# Fitting a nanobody to the helices of FliS

The binder in this study covers a mostly helical surface of FliS, the flagellar export chaperone of Desulfuribacillus alkaliarsenatis. Leucines, a methionine and a phenylalanine lie there among glutamates, glutamines and lysines. The binder is a nanobody of 118 residues. All structures and changes in binding described here come from computation, not experiment.

Target sequence: MTATPEELTLLLYGGAVKFMKQTIACMKANNITEANTANQRAQAIFEELMCSLDQEGQPEMSQQLYNLYEYINYSLVDANIKKDPQIIEQMIEFTNELRSTWQEAIKLVRTKK

Starting nanobody: QVQLVESGGGLVQAGGSLRLSCAASGSTSSITVTGWYRQAPGKERELVAAIANFGNITYYADSVKGRFTISRDNAKNTVYLQMNSLKPEDTAVYYCAAVIKGEDDLYWGQGTQVTVSS

Backbone model:
């Protein structure tokens, strides 16, 4: 199975949103252990995204994305400490903006001719 | 229904600087990414730099890294390309292009000529 780097990034954003939605559902059901597990899975995805950044090829973009991913993970930890699903809803919106931006940016490279 | 107008091109000596502007009008809230392209005679149009509205995430082609800086002024709906340490190889028509959410085609400006003399 060979996804392009862009396709893999989009899949990871989708997976992170899925786990964040699971975290909210578990919090609302007062299932704290399962909420923590889902939250940690979302954080692991952003850790993978940070590790995959191309610092040599695009150092400015890499730092900008690293800062965004780090902010999301900090917020997910904060949401878990506070048991606050509203924080996670904000991070879902933030991640969806990243996903949409990535999808739209691909159009620039496809119009090289 | 977005219109882009480039300005700031001209003739400059090698080592000099120019700042290009891409002013957007119309339904500008739909713009997600703005790119600067260039096309020299007989060559393919190439993406030089891009900036995303969300997060102001920037991209640069290898040929311009460290010399060009893309930035955005949201209040003016304008994207800039600051071009420093210009070389004759930078001579081209420079175009800005806007990516509109949900549309496959880009919106293009008319282009502005940059000529770098040695």
């Amino acid at each position: 199975m060979t996804a392009t780097p862009e396709e893999l990034t989009l899949l990871l954003y989708g997976g992170a949103v899925k786990f964040m939605k699971q975290t909210i559902a578990c919090m609302k059901a007062n299932n704290i252990t399962e909420a923590n597990t889902a939250n940690q899975r979302a954080q692991a995805i952003f850790e993978e995204l940070m590790c995959s950044l191309d610092q040599e090829g695009q150092p400015e973009m890499s730092q900008q994305l690293y800062n965004l991913y780090e902010y999301i993970n900090y917020s997910l930890v904060d949401a878990n400490i506070k048991k606050d699903p509203q924080i996670i809803e904000q991070m879902i919106e933030f991640t969806n903006e990243l996903r949409s931006t990535w999808q739209e940016a691909i159009k620039l490279v496809r119009t090289k001719k | 229904q977005v219109q882009l107008v480039e300005s700031g091109g001209g003739l400059v000596q090698a080592g000099g600087s120019l700042r290009l502007s891409c002013a957007a009008s119309g339904s500008t809230s739909s713009i997600t990414v703005t790119g600067w392209y260039r096309q020299a005679p007989g060559k393919e149009r190439e993406l030089v730099a891009a900036i995303a509205n969300f997060g102001n995430i920037t991209y640069y082609a290898d040929s311009v890294k460290g010399r060009f800086t893309i930035s955005r002024d949201n209040a003016k709906n304008t994207v800039y390309l600051q071009m420093n340490s210009l070389k004759p190889e930078d001579t081209a028509v420079y175009y800005c292009a806007a990516v509109i959410k949900g549309e496959d085609d880009l919106y293009w400006g008319q282009g502005t000529q940059v000529t770098v003399s040695s």

Residues are numbered sequentially along each chain, without an antibody numbering scheme. At the start, the nanobody's CDR2 loop lies against target residues from Q58 to L68 and from F94 to L98. CDR1 and CDR3 meet the stretch from target E104 to T111, and framework residues add contacts. Every mutation is in the nanobody, and each variant is built on the best design so far and compared with it.

## 1. What does D104E do in CDR3?

It is predicted to be neutral. The aspartate only grazes target K107, and so does the glutamate, which has the same charge and slightly more reach. Elsewhere, binder I57 loses contact with target M61, at no evident cost. The starting design stays.

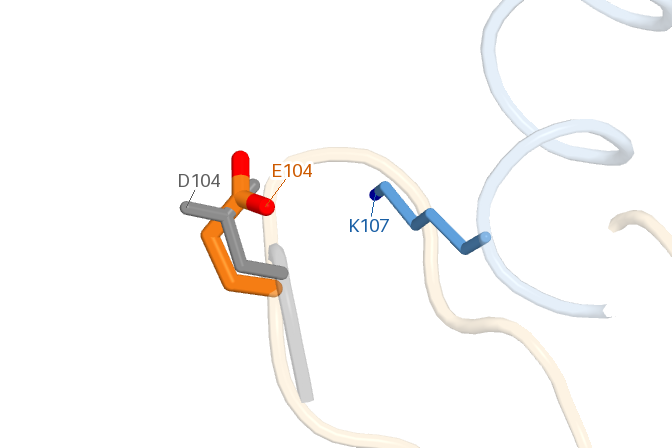
Close-up of D104E near target K107, with the old side chain in gray, the new one in orange and the target in blue. In every panel, a dashed line is a polar contact in that particular model; the description keeps to bonds found in a majority of the models.

## 2. How do N56D, Y59W, V99Y and D104Y fare together?

The predicted loss is large. Originally, binder Y59 rests on target Q58 and M61, and binder V99 on target E104, K107 and L108, while the other mutated positions are peripheral. The variant cannot be placed reliably, so its contacts are unknown. A tyrosine may crowd the space that valine occupied, but no mutation can be singled out.

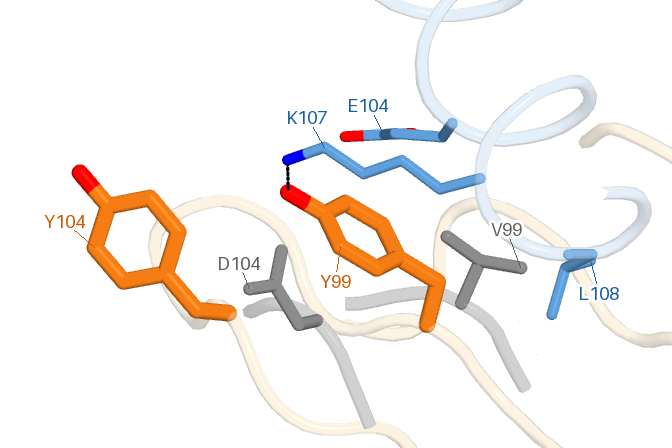
V99Y and D104Y, shown with target E104, K107 and L108.

## 3. What happens with Y59R in CDR2?

The modelled interaction gets weaker. Tyrosine lies against target Q58 and M61, whereas arginine keeps only Q58. A flexible, charged side chain is probably a poorer neighbor for methionine than an aromatic ring is.

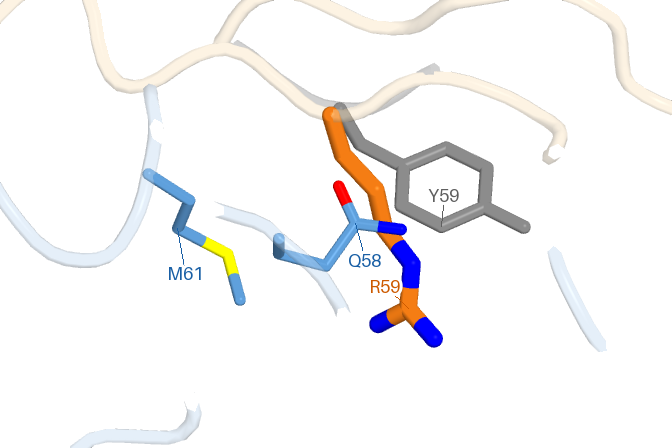
Y59R beside target Q58 and M61.

## 4. What comes of combining G35T, I57E, Y59E and G102L?

This variant is far less likely to bind, by the model, and has no dependable bound structure. Binder I57 had nestled against target M61, L65 and L68, with binder Y59 also on M61, while the glycines made only marginal contact. Bringing carboxylates to this nonpolar patch is a plausible cause, though the glycine replacements may contribute.

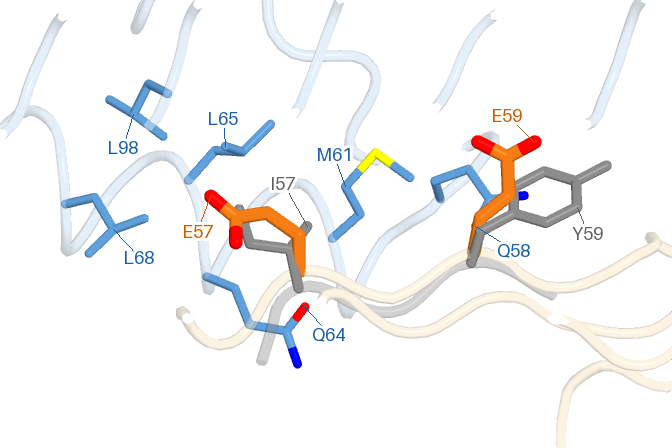
I57E and Y59E with target Q58, M61, L65 and L68, the variant laid onto the earlier design's pose.

## 5. What is the effect of V33I, A50K, G102S and L106E?

Predicted binding is about unchanged, but the nanobody sits differently. Binder residue 33 leaves target A105 and L108 for Y71 and F94. Binder A50 had just brushed target L108, whereas K50 hydrogen-bonds to target Y71 and Q90 and leans on F94. Binder residue 102 moves from the edge of target E104 and K107 to the edge of Y71 and Y74. Binder L106 had covered target K107, L108 and T111, but E106 finds no lasting partner.

With the pose changed, this says little about how each mutation suits the original site. The starting design remains the best so far.

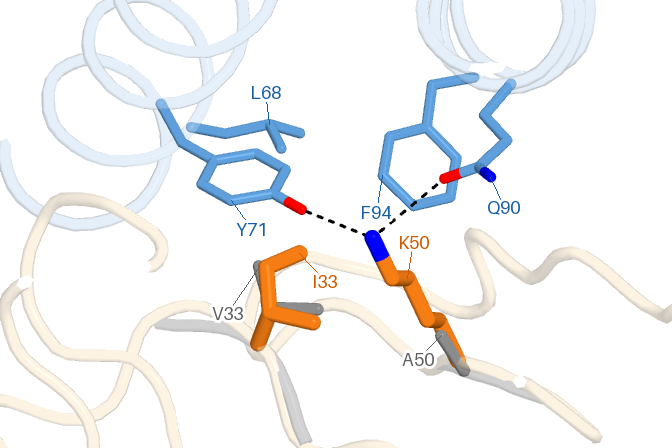
V33I and A50K with target L68, Y71, Q90 and F94, the old binder laid onto the new pose.

## 6. How does the design respond to V99E in CDR3?

The mutation is predicted to be strongly deleterious. Valine sits against target E104, K107 and L108, and with glutamate the model finds no convincing complex. A longer, charged side chain may fit poorly beside the leucine, and target E104 could repel it.

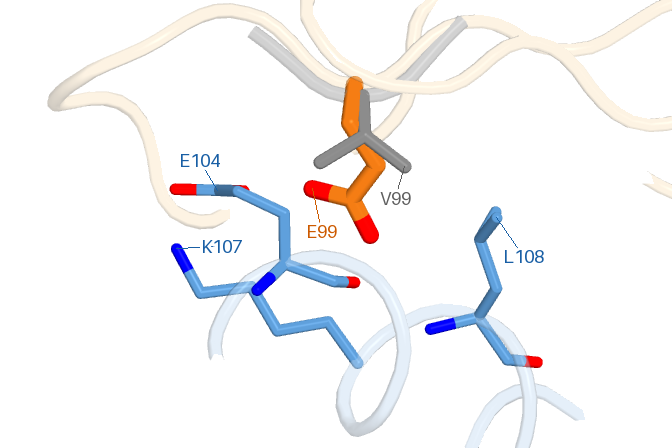
V99E among target E104, K107 and L108.

## 7. What does G102L do by itself?

The design is predicted to bind worse. Like the glycine, leucine only skims target E104 and K107, although binder W108 gains contact with target K113. These contacts do not explain the loss. Glycine may allow a CDR3 backbone shape that leucine disfavors.

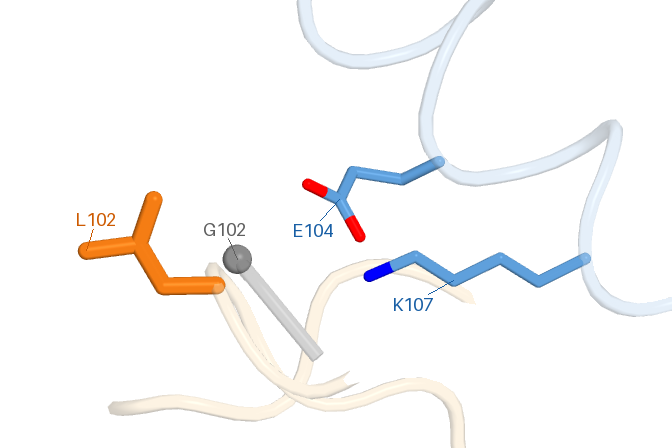
G102L near target E104 and K107.

## 8. Where does F54L in CDR2 lead?

It leads to a large predicted loss. Phenylalanine presses against target F94, E97 and L98, and the leucine variant has no trustworthy pose. Since leucine is also hydrophobic, the site seems to need something more, perhaps the size and flat face of the ring.

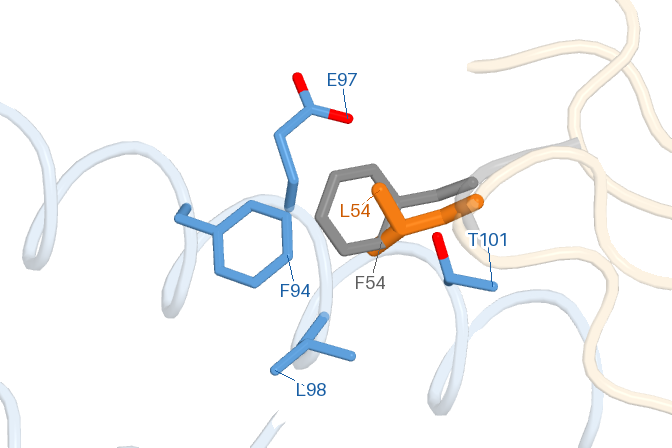
F54L with target F94, E97, L98 and T101.

## 9. What follows from L106M in CDR3?

The modelled interaction weakens. Leucine touches target K107, L108 and T111, and methionine keeps L108 and T111 but lets go of K107. Binder L47 newly meets target L108, yet the net change is unfavorable. The branched leucine may fit this spot more snugly than a flexible methionine.

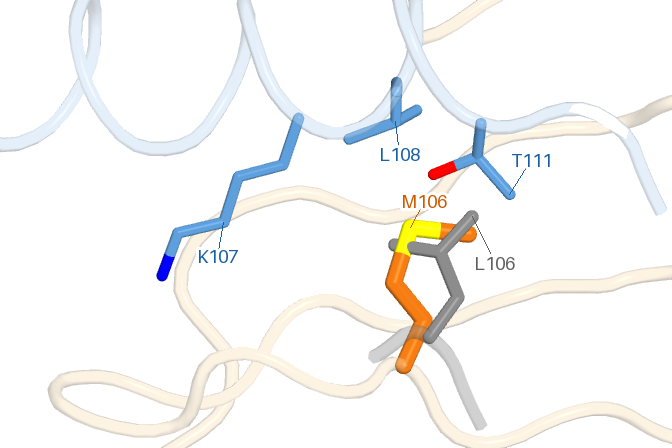
L106M against target K107, L108 and T111.

## 10. How does F54D compare?

By the model, this variant is much less likely to bind, and its position on the target is unresolved. Aspartate removes the ring that covered target F94 and L98 and would bring a negative charge near target E97. Either could hurt, although F54L suggests that losing the ring is enough.

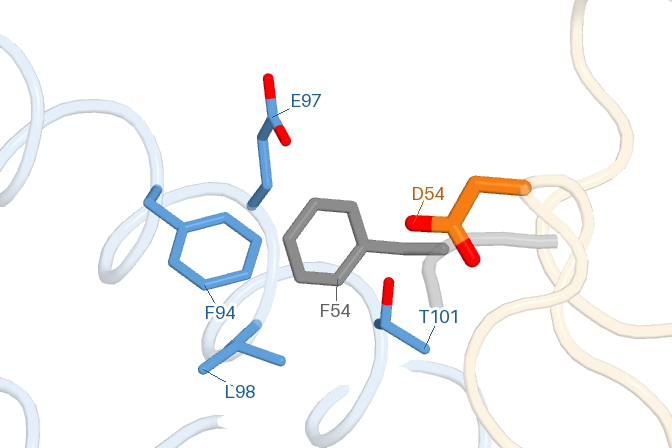
F54D with target F94, E97, L98 and T101.

## 11. What does V99K bring?

It brings a large predicted loss, with no reliable complex. Lysine might in principle pair with target E104, but valine's other neighbors are target K107 and L108. Since glutamate fares as badly, the likely trouble is a long, charged side chain of either sign in a close-fitting spot.

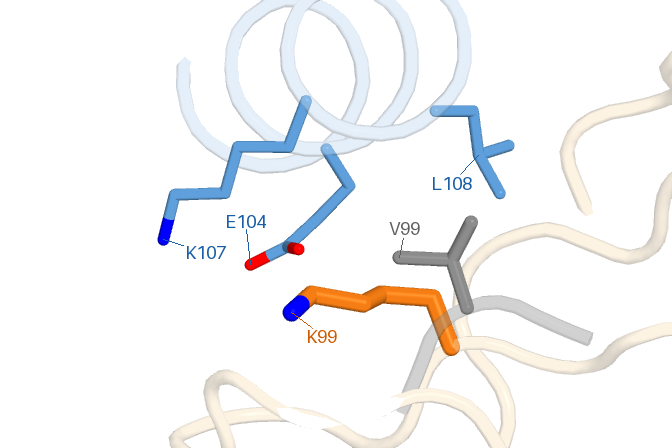
V99K among target E104, K107 and L108.

## 12. What do F54L, N56S, Y59M and L106H do as a set?

The variant is predicted to bind far worse and cannot be placed with confidence. It changes binder side chains that lay on target F94, E97 and L98 (F54), Q58 and M61 (Y59), and K107, L108 and T111 (L106), while binder N56 only grazed target Q64. F54L alone gives a similar result, so the other mutations cannot be judged here.

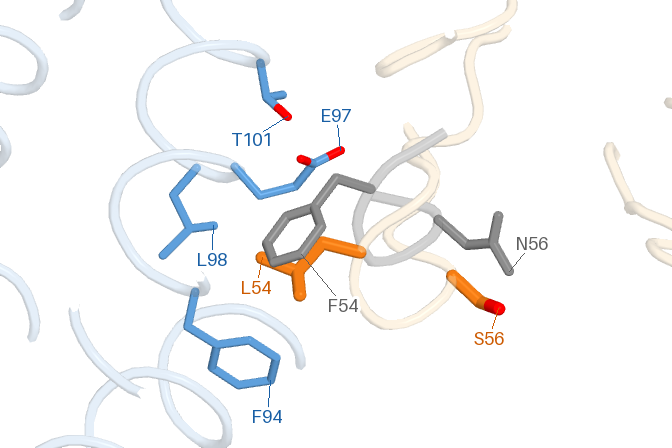
F54L and N56S, shown with target F94, E97, L98 and T101.

## 13. What is the result of A50P in CDR2?

It is predicted to be deleterious. Alanine and proline both make only glancing contact with target L108. Elsewhere, the backbone of binder N56 gains a hydrogen bond to target Q64, and binder V99 loses target K107. Proline restricts the backbone and may disturb the base of CDR2, but the contacts give no clear cause.

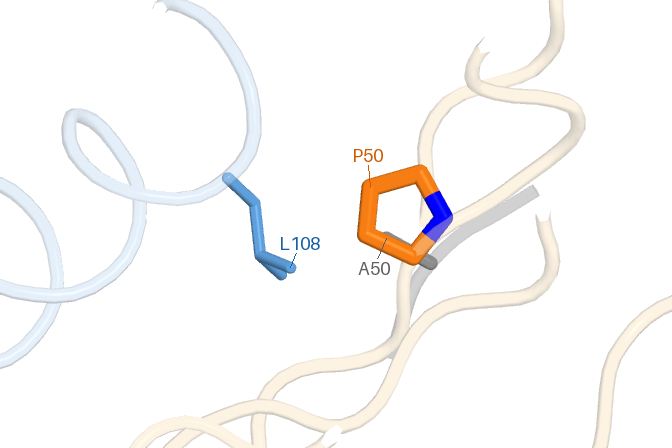
A50P near target L108.

## 14. What changes with G55K in CDR2?

There is a predicted gain. Glycine has no stable contact, while lysine reaches target L68 and F94. It forms no salt bridge, so the benefit probably comes from laying its hydrocarbon stem over nonpolar surface.

The backbone of binder N56 also hydrogen-bonds to target Q64, though the same bond accompanied a predicted loss with A50P. Binder I57 gives up target L65, and binder Y59 gives up target M61. The G55K variant becomes the best design so far.

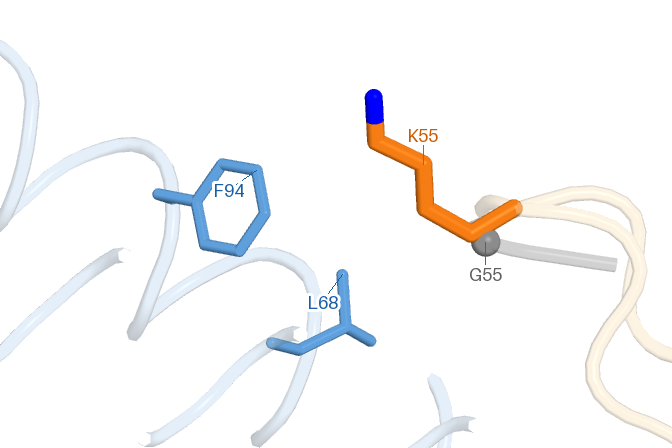
G55K with target L68 and F94.

## 15. Does I100V in CDR3 make a difference?

The modelled interaction stays about the same. Isoleucine and valine both lie at the fringe of target E104 and K107, so removing a methyl group probably changes little at the interface. The design keeps G55K and its original I100.

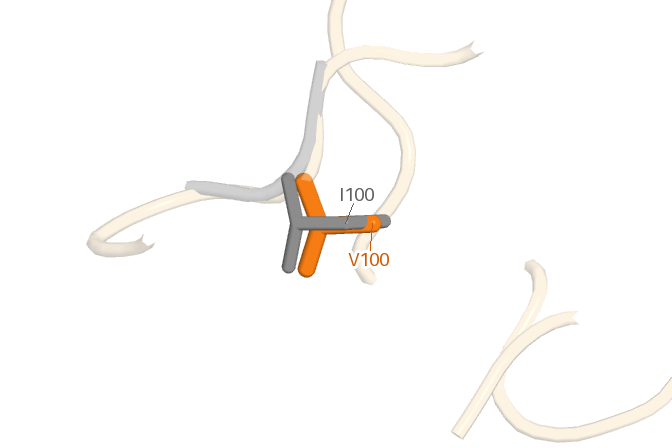
Close-up of I100V, with no target residue near enough to be drawn.

## 16. How does T58V in CDR2 play out?

It is predicted to be beneficial. Threonine hydrogen-bonds to target Q64 through both its backbone and its side chain. Valine has nearly the same shape, with a methyl in place of the hydroxyl, and it keeps the backbone bond while settling against target E60. The hydroxyl's bond may be worth little where water competes for it, leaving the new packing as a net gain. T58V is carried forward with G55K.

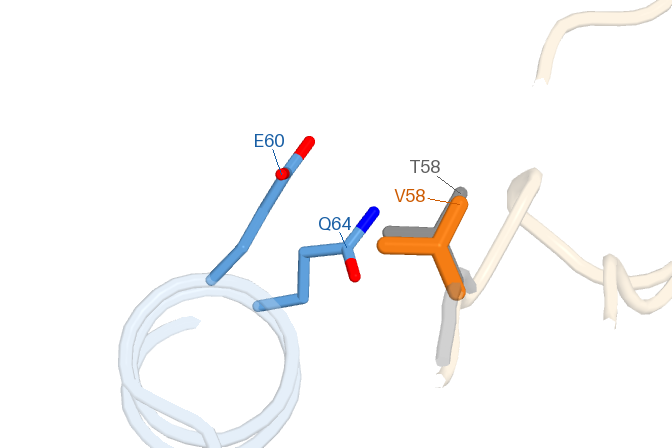
T58V between target E60 and Q64.

## 17. What about A50V, K55D, I57Q and L106W together?

The modelled interaction gets much weaker, and no credible pose emerges. Before the change, binder K55 covers target L68 and F94, binder I57 covers M61 and L68, and binder L106 covers L108 and T111, with binder A50 a minor player. Aspartate and glutamine would make poor covers for the nonpolar patch, and tryptophan or valine could crowd their surroundings. These effects cannot be separated, and the variant is set aside.

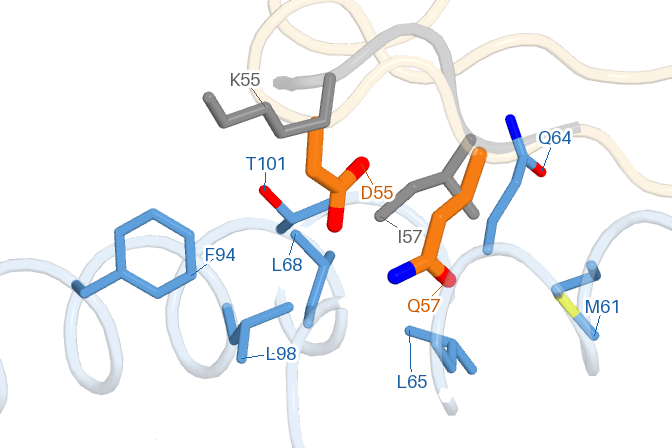
I57Q and K55D with target M61, L65, L68 and F94, the variant laid onto the earlier design's pose.

## 18. What does F54H do to the design?

The predicted loss is large, and the model cannot settle on a complex. Histidine offers a flat ring, but a smaller and more polar one than the phenylalanine lying on target F94, E97 and L98. Together with the leucine and aspartate results, this suggests that the site needs a ring that is both large and hydrophobic.

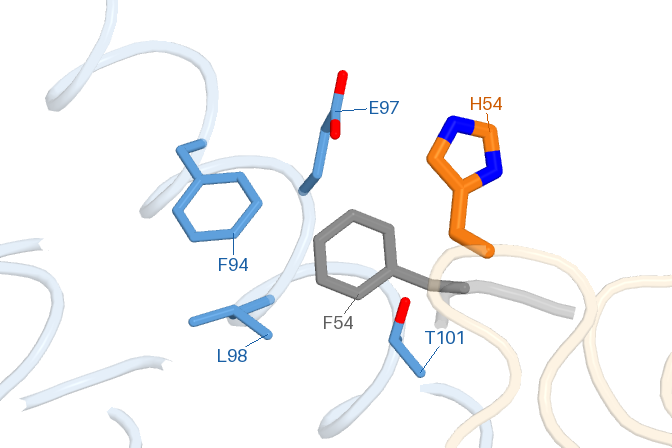
F54H with target F94, E97, L98 and T101.

## 19. How do T32A, Y59W, V99A and K101R act in combination?

The design is predicted to bind better. Binder K101 had only brushed target E104, whereas R101 lies against it, forms a salt bridge with target E97 and hydrogen-bonds to target S100. Arginine's broad guanidinium group is well suited to such pairing. Binder W59 keeps target Q58 and regains M61, and binder A32 stays on target E104 as threonine did.

Binder A99 retains target E104 but loses K107 and L108, while the backbone of binder I100 gains a hydrogen bond to target K107. The smaller side chain may let CDR3 settle closer. No mutation here is tested alone, so the gain belongs to the set, and all four are kept. Y59W also appears in the poorly predicted variant 2, which shows how little a grouped result says about one member.

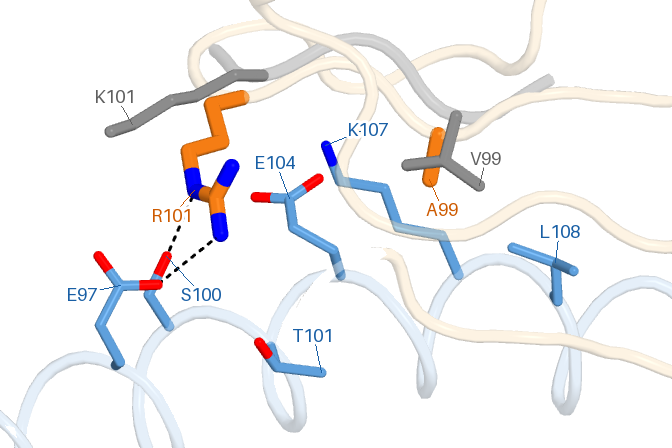
V99A and K101R with target E97, S100, E104, K107 and L108.

## The resulting design

Variant 19 is the best overall. It carries T32A, G55K, T58V, Y59W, V99A and K101R, has a confidently modelled interface, and is predicted to bind far better than the starting nanobody.

Final sequence: QVQLVESGGGLVQAGGSLRLSCAASGSTSSIAVTGWYRQAPGKERELVAAIANFKNIVWYADSVKGRFTISRDNAKNTVYLQMNSLKPEDTAVYYCAAAIRGEDDLYWGQGTQVTVSS

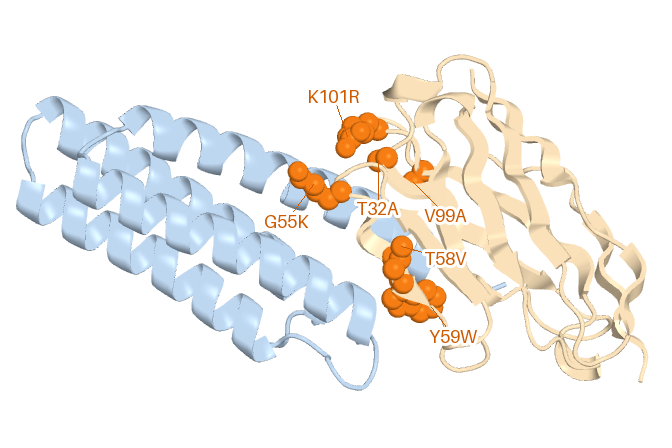
The final complex, with the target in pale blue, the binder in pale orange and the side chains that differ from the start as orange spheres.

## What does FliS want from a binder?

The predictions favor covering the nonpolar patch of target M61, L68, F94 and L98 with CDR2. Binder F54 is central, since no replacement tried is tolerated. Around it, they favor the long stem of lysine at binder position 55, valine at 58 with its backbone bond to target Q64, and an aromatic ring at 59. Hydrophobic I57 also sits on this patch, though it is changed only alongside other residues.

Along target E104 to T111, the predictions favor a small nonpolar residue at binder position 99, glycine over leucine at 102 and leucine over methionine at 106. Binder R101 pairs with target E97 and S100 in the best model, although its separate contribution is unknown. Binder V33 and Y37 hold target L108 in both the starting and final models. Conservative swaps at binder positions 100 and 104 make little predicted difference.

In this pose, the predictions argue against a smaller or more polar side chain at binder position 54, either charge at 99, arginine at 59 and proline at 50.